The target is a probable acyltransferase from Burkholderiaceae, possibly one domain of the full protein. The binder is a 66-residue minibinder. Every structure and every binding outcome described here is computed by a structure prediction model; none is measured.

Target: MNEKETEPSLDQHRFTVSFDEPMRMATGGTLARLDLAVETYGSLNDSRDNAIMICHGLTGNQNAAGAPLPGGPPQPWWQLAIGPGRMFDTDRYFIVCANVPGGCAGSTGPAATDPHTGQPFGMRFPRVTMADMADAWARLQDRLDIPRFRAAAGGCMGGFQVLEFARRHPSRLSCAIAISATPFTSAYTIALWELMRQAIYADPGWQGGDYYGQAQGPLAGMGLGAMIGSVLWLDRDTLAEKFGRRRADTPAADGGVPPPAFPAPEFAVEAFLARVRANASLRFDPNSLICLTKAMDLFDLADGYPDLSSGVSAIDKPVLLVSYESDWRYPRAEIARLADAIASNGTAVAHHHLTSPFGHGAYQFDVSALAPVVTGFLQAMS

Starting binder: MTVKEIFEELMKKVKDGDDDADELFNMSFDILMRLQKGEGNLSPEDVDNYKRNVAFTLLKYYGFIF

Modelled complex:
């Protein structure tokens, strides 16, 4: 197909930035040094004031747009949002996205070599937090010689990073865009992350996190995790509409029609989940899934403060908050509580509530309603 | 091809058990990009139906999208 020859270039660059200064984690551990895998799109202007920091979600990475990473998904996670004339317009903005510390796409994480032992960190990787990710973004900002981000933007875990960046580094950005990001991770969500982690722990291939260089990793555990993740992404009404009580299409092996064996799928939803499990891979590092979901569990903007308003009092730049009706993990009511807390400190904040058939994935895969909200906010801040 | 024709081909490949996950992912994004541009003069109900089926396709083949 010849269509790529006629499309404008994203001006995509892919590189690693290394910091020899140790990074002390909020939880007390230390990384002796930090590597960040980075992608950029577009170009930084002469005033160095058109940069937008994009913060990726749990299963994302620095490859937000453009040509995919080798071995990664064939379409980058925010491809629909980044490009000429898109929500993050590369004809206007310099877009920066880096793989988080603790990730598995080239930044320092569990798969990286521990310089003290010469072996992968595995589960010896220090406990990373969203605050640590925000501090890493400040280091990257200085290395790129960007005095102030025009905006920081992200959804889900990326929204947590944006909120931590805005409160820890308020002089380093002009505005913040947090999508599907509540002020804390609820006990219900912690429980569901724990189920995913326990699926990995129960897999003998996990080996306490020491599976690197082995023939097998915890693939079965990741398969169970993917099934749990599919249910987390979808809502009750979506499952009822798609599957109802329809039976699976299971061909008889011998022409007889006995009841299916207990492990065999009987309902269409079971067959769907069986396929999710069967398609699982180790493309995403299981130890990074453990590390990053633990980092999400620790996120609470009120922690260490008398209340939420106090916890966000350092956020003094305009904030756009977005919620989705079908996103039961990041409900409208909690995002409204965050908006009220920010507003109580005199900070400009807007909260938009959207609908989408994509559930939690809407900000990545259903950009049409999101784009005018984000674009309008960015234009108001120019 | 029209967005309707691409969608019908995608649903056929999924039903037939085609397991070229990257091809299905690329077809899914082509559909989403075209819907974003408003192609096909589709009813709101049809747009929602296409989006739901794309969502299930992505989860089925790439589970850790969330």
């Amino acid at each position: 197909m010849n269509e790529k020859e006629t499309e404008p270039s994203l001006d995509q660059h892919r590189f690693t930035v290394s910091f020899d200064e140790p990074m002390r984690m909020a939880t007390g551990g230390t990384l002796a040094r930090l590597d960040l895998a980075v992608e950029t799109y577009g170009s930084l202007n002469d005033s160095r004031d058109n940069a937008i920091m994009i913060c990726h979600g749990l299963t994302g990475n620095q490859n937000a747009a453009g040509a995919p990473l080798p071995g990664g998904p064939p379409q980058p996670w925010w491809q629909l949002a980044i490009g000429p004339g898109r929500m993050f317009d590369t004809d206007r903005y310099f877009i920066v996205c880096a793989n988080v510390p603790g990730g598995c796409a080239g930044s320092t994480g569990p798969a990286a070599t521990d310089p003290h032992t010469g072996q992968p960190f595995g589960m010896r990787f220090p406990r990373v937090t969203m605050a640590d990710m925000a501090d890493a973004w400040a280091r990257l900002q200085d290395r790129l010689d960007i005095p102030r981000f025009r905006a920081a933007a992200g959804g889900c875990m990326g929204g947590f990073q944006v909120l931590e960046f805005a409160r820890r580094h308020p002089s380093r950005l002009s505005c913040a865009i947090a999508i599907s990001a509540t002020p804390f991770t609820s006990a219900y969500t912690i429980a569901l992350w724990e189920l995913m982690r326990q699926a990995i722990y129960a897999d003998p291939g996990w080996q306490g996190g020491d599976y690197y260089g082995q023939a097998q990793g915890p693939l079965a555990g990741m398969g169970l995790g993917a099934m749990i993740g599919s249910v987390l992404w979808l809502d009750r009404d979506t499952l009822a509409e798609k599957f109802g009580r329809r039976r699976a299409d299971t061909p008889a092996a011998d022409g007889g029609v006995p009841p299916p064996a207990f492990p065999a799928p009987e309902f269409a939803v079971e067959a769907f989940l069986a396929r999710v499990r069967a398609n699982a891979s180790l493309r995403f590092d299981p130890n990074s899934l453990i590390c990053l979901t633990k980092a999400m569990d620790l996120f609470d903007l009120a922690d260490g403060y008398p209340d939420l308003s106090s916890g966000v009092s350092a956020i003094d730049k305009p904030v756009l908050l977005v919620s989705y009706e079908s996103d039961w993990r990041y409900p409208r009511a909690e995002i409204a509580r965050l908006a009220d807390a920010i507003a109580s400190n005199g900070t400009a904040v807007a909260h938009h509530h959207l609908t989408s058939p994509f559930g939690h994935g809407a900000y990545q895969f259903d950009v049409s309603a999101l784009a005018p909200v984000v674009t309008g906010f960015l234009q108001a801040m120019s | 091809m029209t967005v309707k024709e691409i969608f019908e081909e995608l649903m056929k490949k999924v039903k037939d058990g085609d397991d070229d996950a990257d091809e299905l992912f690329n077809m899914s994004f082509d559909i989403l990009m075209r819907l974003q541009k408003g192609e096909g003069n589709l009813s709101p109900e049809d747009v929602d139906n296409y989006k739901r089926n794309v969502a299930f396709t992505l989860l089925k083949y790439y589970g850790f999208i969330f």

The chemical problem is a mixed surface. The target offers greasy and aromatic side chains (L80, W193, W233, L234, F272, F358, F365), but charges stand among them: R86, R275 and R329 are positive, E241 and D366 negative. Q75 and N279 add polar groups, and P74 and P357 add small nonpolar patches. A binder has to bury its own greasy side chains here while giving each nearby charge a suitable partner. The starting design does this with helix 2, helix 3 and a short C-terminal loop.

## Trial 1: F29W, L32I

Both swaps are in helix 2, and together they underperform the template in silico. The template stays. F29 of the binder packs on the target's Q75, Q79, L80 and F365; W29 keeps the first three but loses F365. I32 holds all of L32's contacts, with L80, F358 and F365. Nearby, the binder's M33 loses R86, while its F66 gains T59 and M196. A likely reason is that the bulkier tryptophan fits less well beside F365, though the pair is not separated.

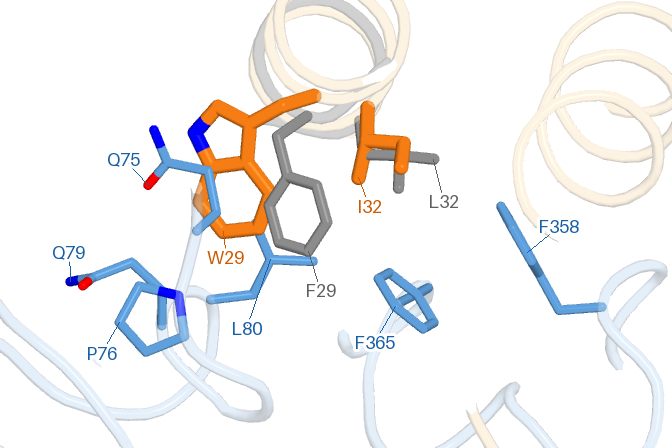
Close-up of F29W and L32I (old side chains gray, new ones orange) by the target's Q75, P76, Q79, L80, F358 and F365 (blue). Each close-up shows one of several predicted models, with close polar atoms joined by dashes; only those that persist from model to model count as bonds in the text.

## Trial 2: K37D, F64P

With K37D at the end of helix 2 and F64P in the C-terminal loop, the modelled interface improves, and both swaps enter the template. K37 has no steady partner on the target; D37 forms a salt bridge with R86. F64 packs on T59, M196, M222, G225, A226 and L289 and has a backbone hydrogen bond to T59. P64 gives most of that up, touching A226, G229 and W233. Around it, L59 gains S230 and the backbone of I65 gains a hydrogen bond to W233. The opposite charge facing R86 plausibly helps; what F64P contributes is unclear.

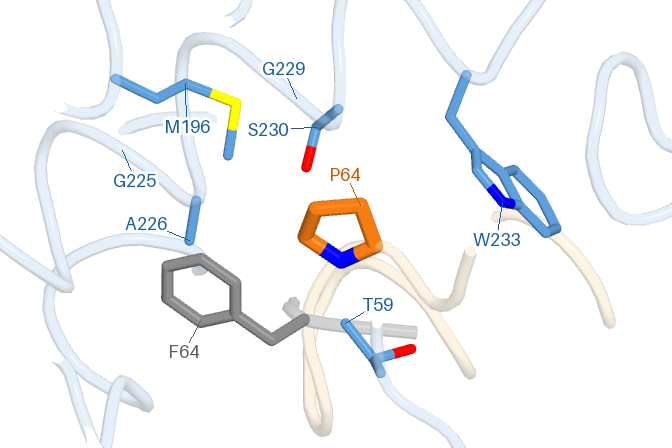
Close-up of F64P by the target's T59, M196, G225, A226, G229, S230 and W233.

## Trial 3: K51H, Y62D, F66V

This trio, two swaps in helix 3 and one in the loop, is predicted to be severely damaging, and the template is kept. In the template, K51 forms a salt bridge with the target's D366 and packs on P357 and F358. Y62 packs on P74 and R283. F66 reaches L58, T59, W193, G229, W233, R329 and H360. The model places none of the three new side chains with confidence, so there are no new contacts to compare. Valine is much smaller than phenylalanine and may fill F66's site poorly, but the loss cannot be assigned to one swap.

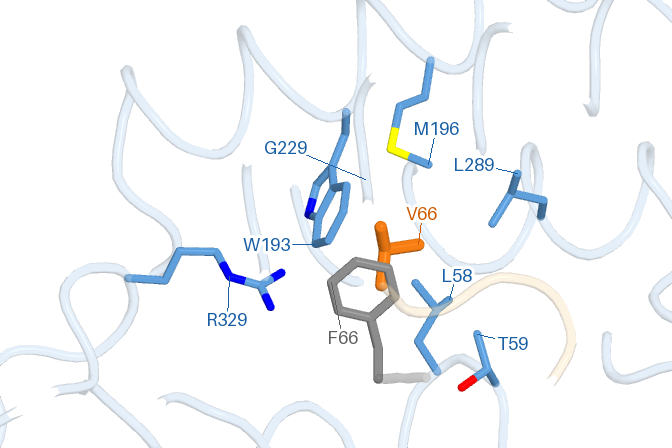
Close-up of F66V by the target's L58, T59, W193, M196, G229, L289 and R329.

## Trial 4: F25L, I65L, F66N

The three swaps, one in helix 2 and two in the loop, are computed to be tolerated: the result is level with the template, which does not change. L25 keeps F25's packing on P74 and Q75. L65 trades F365 for M196 and loses the backbone hydrogen bond to W233. N66 retains only a faint touch on T59, where F66 has a broad set of contacts. The binder's F56 also loses L234 and T238. So much lost contact would suggest a worse result, and the contacts do not explain why none appears.

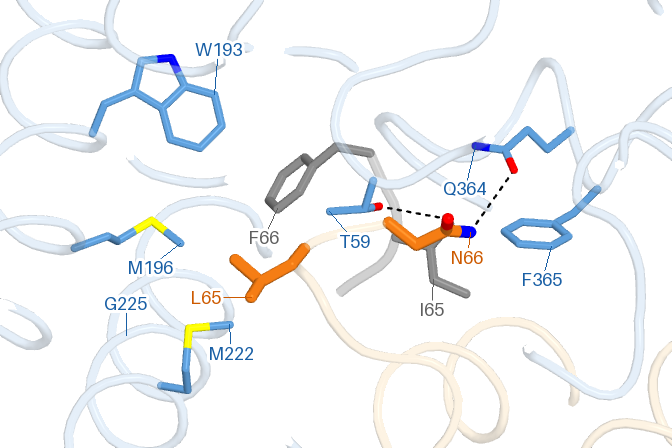
Close-up of F66N and I65L by the target's T59, W193, M196, M222, G225, Q364 and F365.

## Trial 5: N26W, A55L

One swap in helix 2 and one in helix 3 make the modelled interaction far weaker, so the template stands. N26 makes a hydrogen bond to the target's Q75; W26 packs on P74 instead. A55 touches only F358, and L55 adds W233 and L234. Against that gain, F29 loses L80 and L59 loses S230. The larger side chains may be crowding their neighbors, but the two swaps are not tested apart.

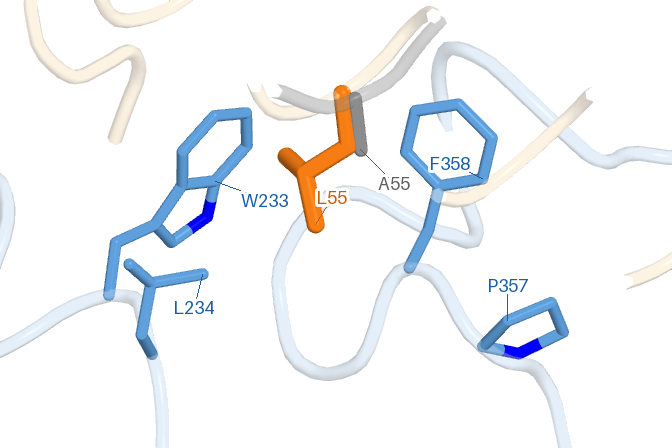
Close-up of A55L by the target's W233, L234, P357 and F358.

## Trial 6: F29S, K51H

The modelled interface deteriorates sharply with this pair, and the template is unchanged. F29 packs on Q75, Q79, L80 and F365, while K51 pairs with D366 and packs on P357 and F358. Neither S29 nor H51 is placed reliably. Serine is small and polar, a poor substitute for an aromatic ring on a greasy patch, which may account for part of the drop. K51H is also present in the heavy loss of trial 3, but it has company both times.

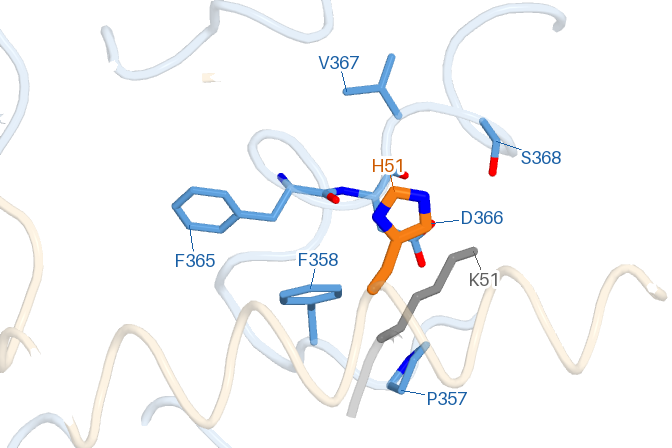
Close-up of K51H, with the variant laid onto the earlier design's pose, by the target's P357, F358, F365, D366, V367 and S368.

## Trial 7: F25E, K60E, I65R

These swaps in helix 2, helix 3 and the loop are predicted to be advantageous together, and all three join the template. E25 keeps the packing on P74 and Q75, and R65 keeps both the packing on F365 and the backbone hydrogen bond to W233. The clearest change is at position 60. K60 packs on F272 and R275, with a backbone hydrogen bond to N279; E60 keeps all of this and adds a salt bridge with R275. The binder's D19 gives up its own salt bridge with R275, and F66 loses T59 packing. Replacing like charge with opposite charge beside R275 is a reasonable explanation, though not an isolated one.

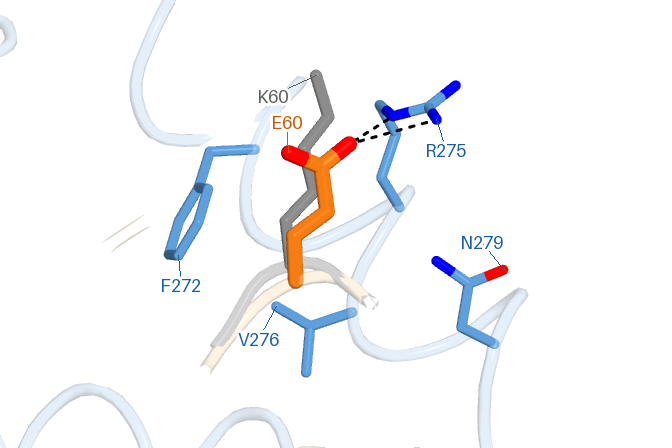
Close-up of K60E by the target's F272, R275, V276 and N279.

## Trial 8: M33F, D48H

Swapping M33 in helix 2 and D48 in helix 3 leaves the prediction about where it was, and the template is retained. M33 packs on L80 and R86; F33 keeps both and adds Q79. D48 only grazes P357, whereas H48 packs there and makes a hydrogen bond to E241. Meanwhile R52 loses its packing on P357, and F66 exchanges a backbone hydrogen bond with T59 for one to Q364. Small gains and losses may simply offset each other.

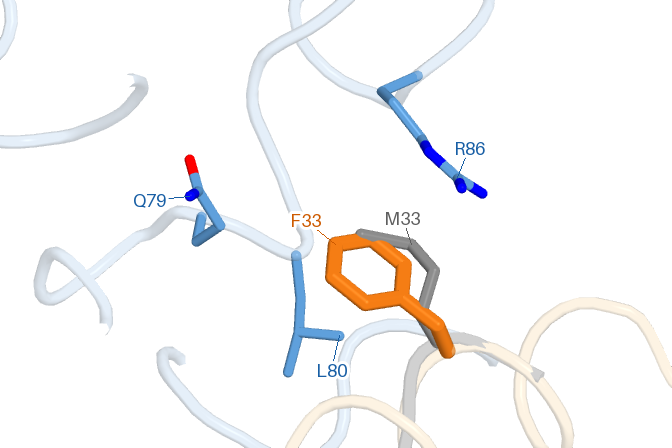
Close-up of M33F by the target's Q79, L80 and R86.

## Trial 9: M33F, R52L, Y61I

M33F returns, now with two helix 3 swaps, and the trio is computed to be neutral. The template holds. F33 again adds Q79 to L80 and R86. R52 loses its salt bridge with E241 and its packing on P357; L52 packs on E241 and K242. Y61 gives up a hydrogen bond to R275, and I61 keeps only a light touch on N279. The lost polar contacts apparently cost little here, or the other changes compensate.

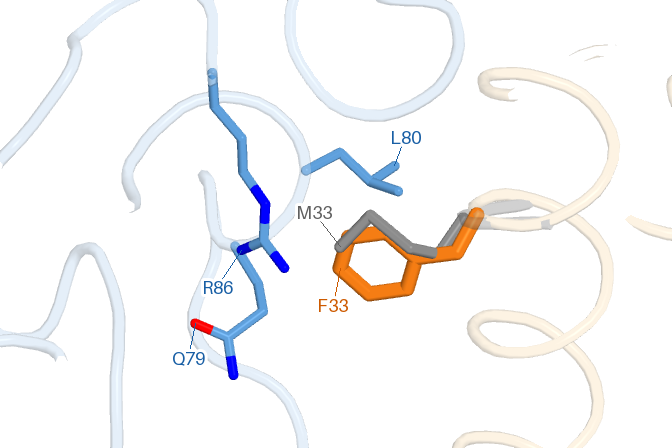
Close-up of M33F, in this second combination, by the target's Q79, L80 and R86.

## Trial 10: K51D, L59A

This helix 3 pair is computed to be strongly unfavorable, and the template stays in place. K51 has a salt bridge with D366; D51 puts a second negative charge close to it and keeps only F358. L59 packs on S230, W233, L234 and F272, while A59 reaches only L234. Y62 also shifts from P73 and P74 to F365. Charge repulsion and a smaller greasy side chain could each contribute, in unknown shares.

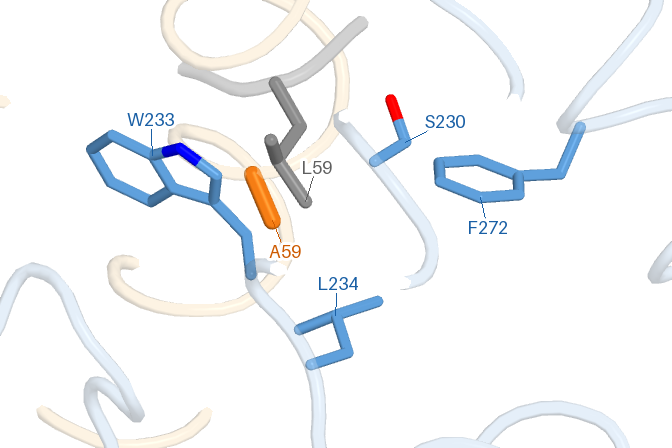
Close-up of L59A by the target's S230, W233, L234 and F272.

## Trial 11: A21F, D48H

With A21F in helix 2 and D48H in helix 3, the model sees no real difference, and the template carries on. A21 has no steady contact; F21 packs on N279. H48 again has its hydrogen bond to E241 and packs on P357, and R52 again loses P357. The added aromatic ring meets a polar residue, which may be why it brings no visible benefit.

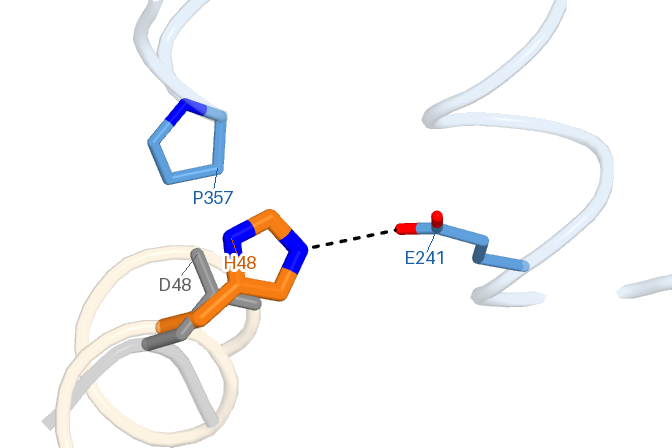
Close-up of D48H by the target's E241 and P357.

## Trial 12: D48H, R52L

These two helix 3 swaps are predicted to be tolerated, with no clear shift from the template, which remains. H48 packs on E241 and P357 and makes a hydrogen bond to E241. L52 still packs on E241 but loses the salt bridge that R52 makes there. The backbone of F66 gains hydrogen bonds to Y363 and Q364 and loses its link with T59. The new polar contact from H48 may partly replace the one lost with R52.

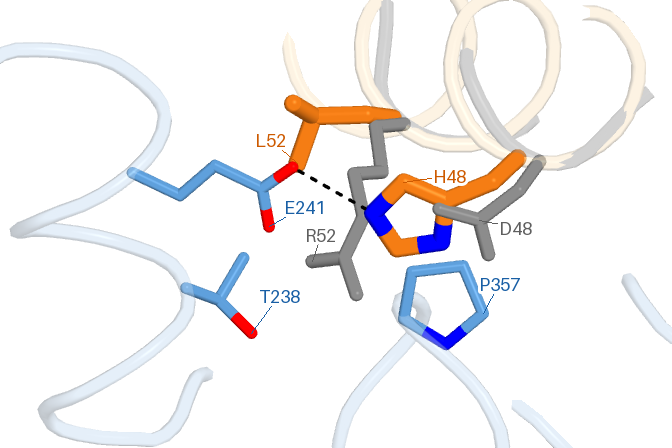
Close-up of R52L and D48H by the target's T238, E241 and P357.

## Trial 13: F29M, R52Y, L59M

One helix 2 swap and two in helix 3 leave the modelled interaction weaker, and the template is not replaced. M29 loses Q79 but keeps Q75, L80 and F365. Y52 packs on P357 without the salt bridge to E241. M59 keeps W233 and L234 but loses S230 and F272. M33 also loses R86, and F66 loses R329. Methionine is greasy but not aromatic, so it may be a weaker match for F29's site; the other two swaps could matter as well.

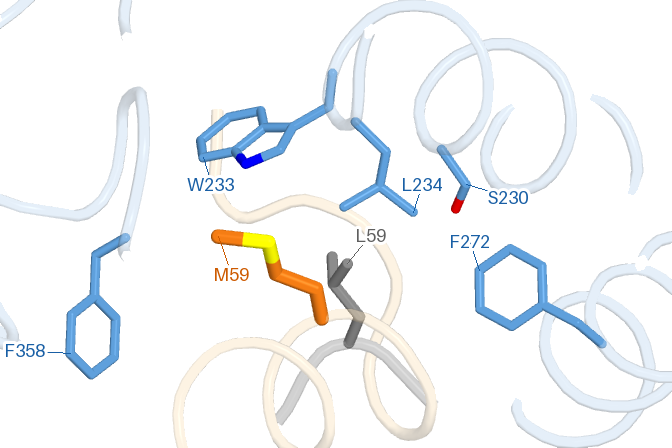
Close-up of L59M by the target's S230, W233, L234, F272 and F358.

## Trial 14: F29M, D30L, D37V

All three swaps are in helix 2, and the set is predicted to be unfavorable, so the template stands. M29 again loses Q79. Position 30 has no steady target contact with either side chain. D37 has a salt bridge with R86, which V37 cannot form, and M33 loses its packing on R86 too. Loss of the charge pair is a plausible cause, with F29M a possible partner in it.

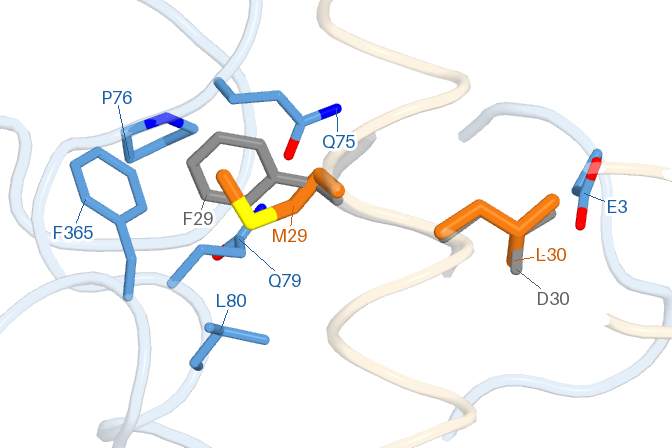
Close-up of F29M and D30L by the target's E3, Q75, P76, Q79, L80 and F365.

## What this target wants

The best design overall is the template set in trial 7. It differs from the start by F25E, K37D, K60E, F64P and I65R, and is predicted to be far better.

Final binder: MTVKEIFEELMKKVKDGDDDADELENMSFDILMRLQDGEGNLSPEDVDNYKRNVAFTLLEYYGPRF

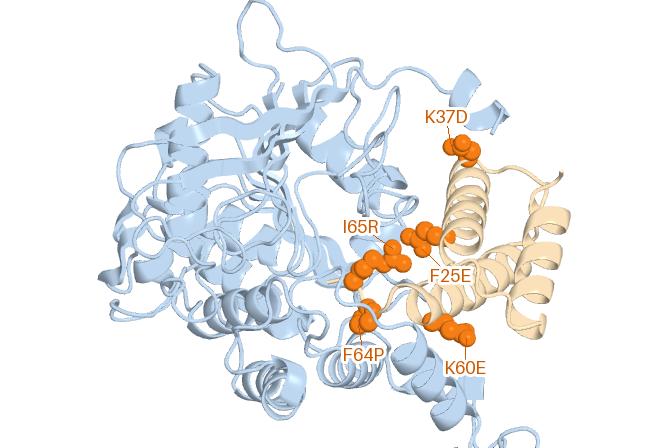
The whole final complex, target pale blue and binder pale orange, with side chains that differ from the start as orange spheres.

The predictions favor a greasy core edged with matched charges. In helix 2, position 29 seems to want phenylalanine against Q79, L80 and F365: tryptophan, serine and methionine all appear in losing sets, though never alone. In helix 3, L59 fills the pocket around W233, L234 and F272, and both smaller alanine and flexible methionine accompany losses.

Charge should oppose charge. An acid suits position 37, facing R86, and position 60, facing R275. Lysine suits position 51, facing D366; histidine and aspartate there occur only in sets that fare far worse. The R52 pairing with E241 looks less essential, since leucine is tolerated in two combinations.

Some positions are forgiving. M33F and D48H change little wherever they appear, and position 25 accepts leucine or glutamate. Position 66 is unsettled: asparagine is tolerated in one set, while valine belongs to a damaging one.

The predictions advise against like charges near R86, R275 or D366, shrinking the side chains at 29 and 59, and enlarging 26 and 55 together. Most of these lessons come from combined swaps, so single swaps would test them best, and whether any of these designs truly binds remains unknown.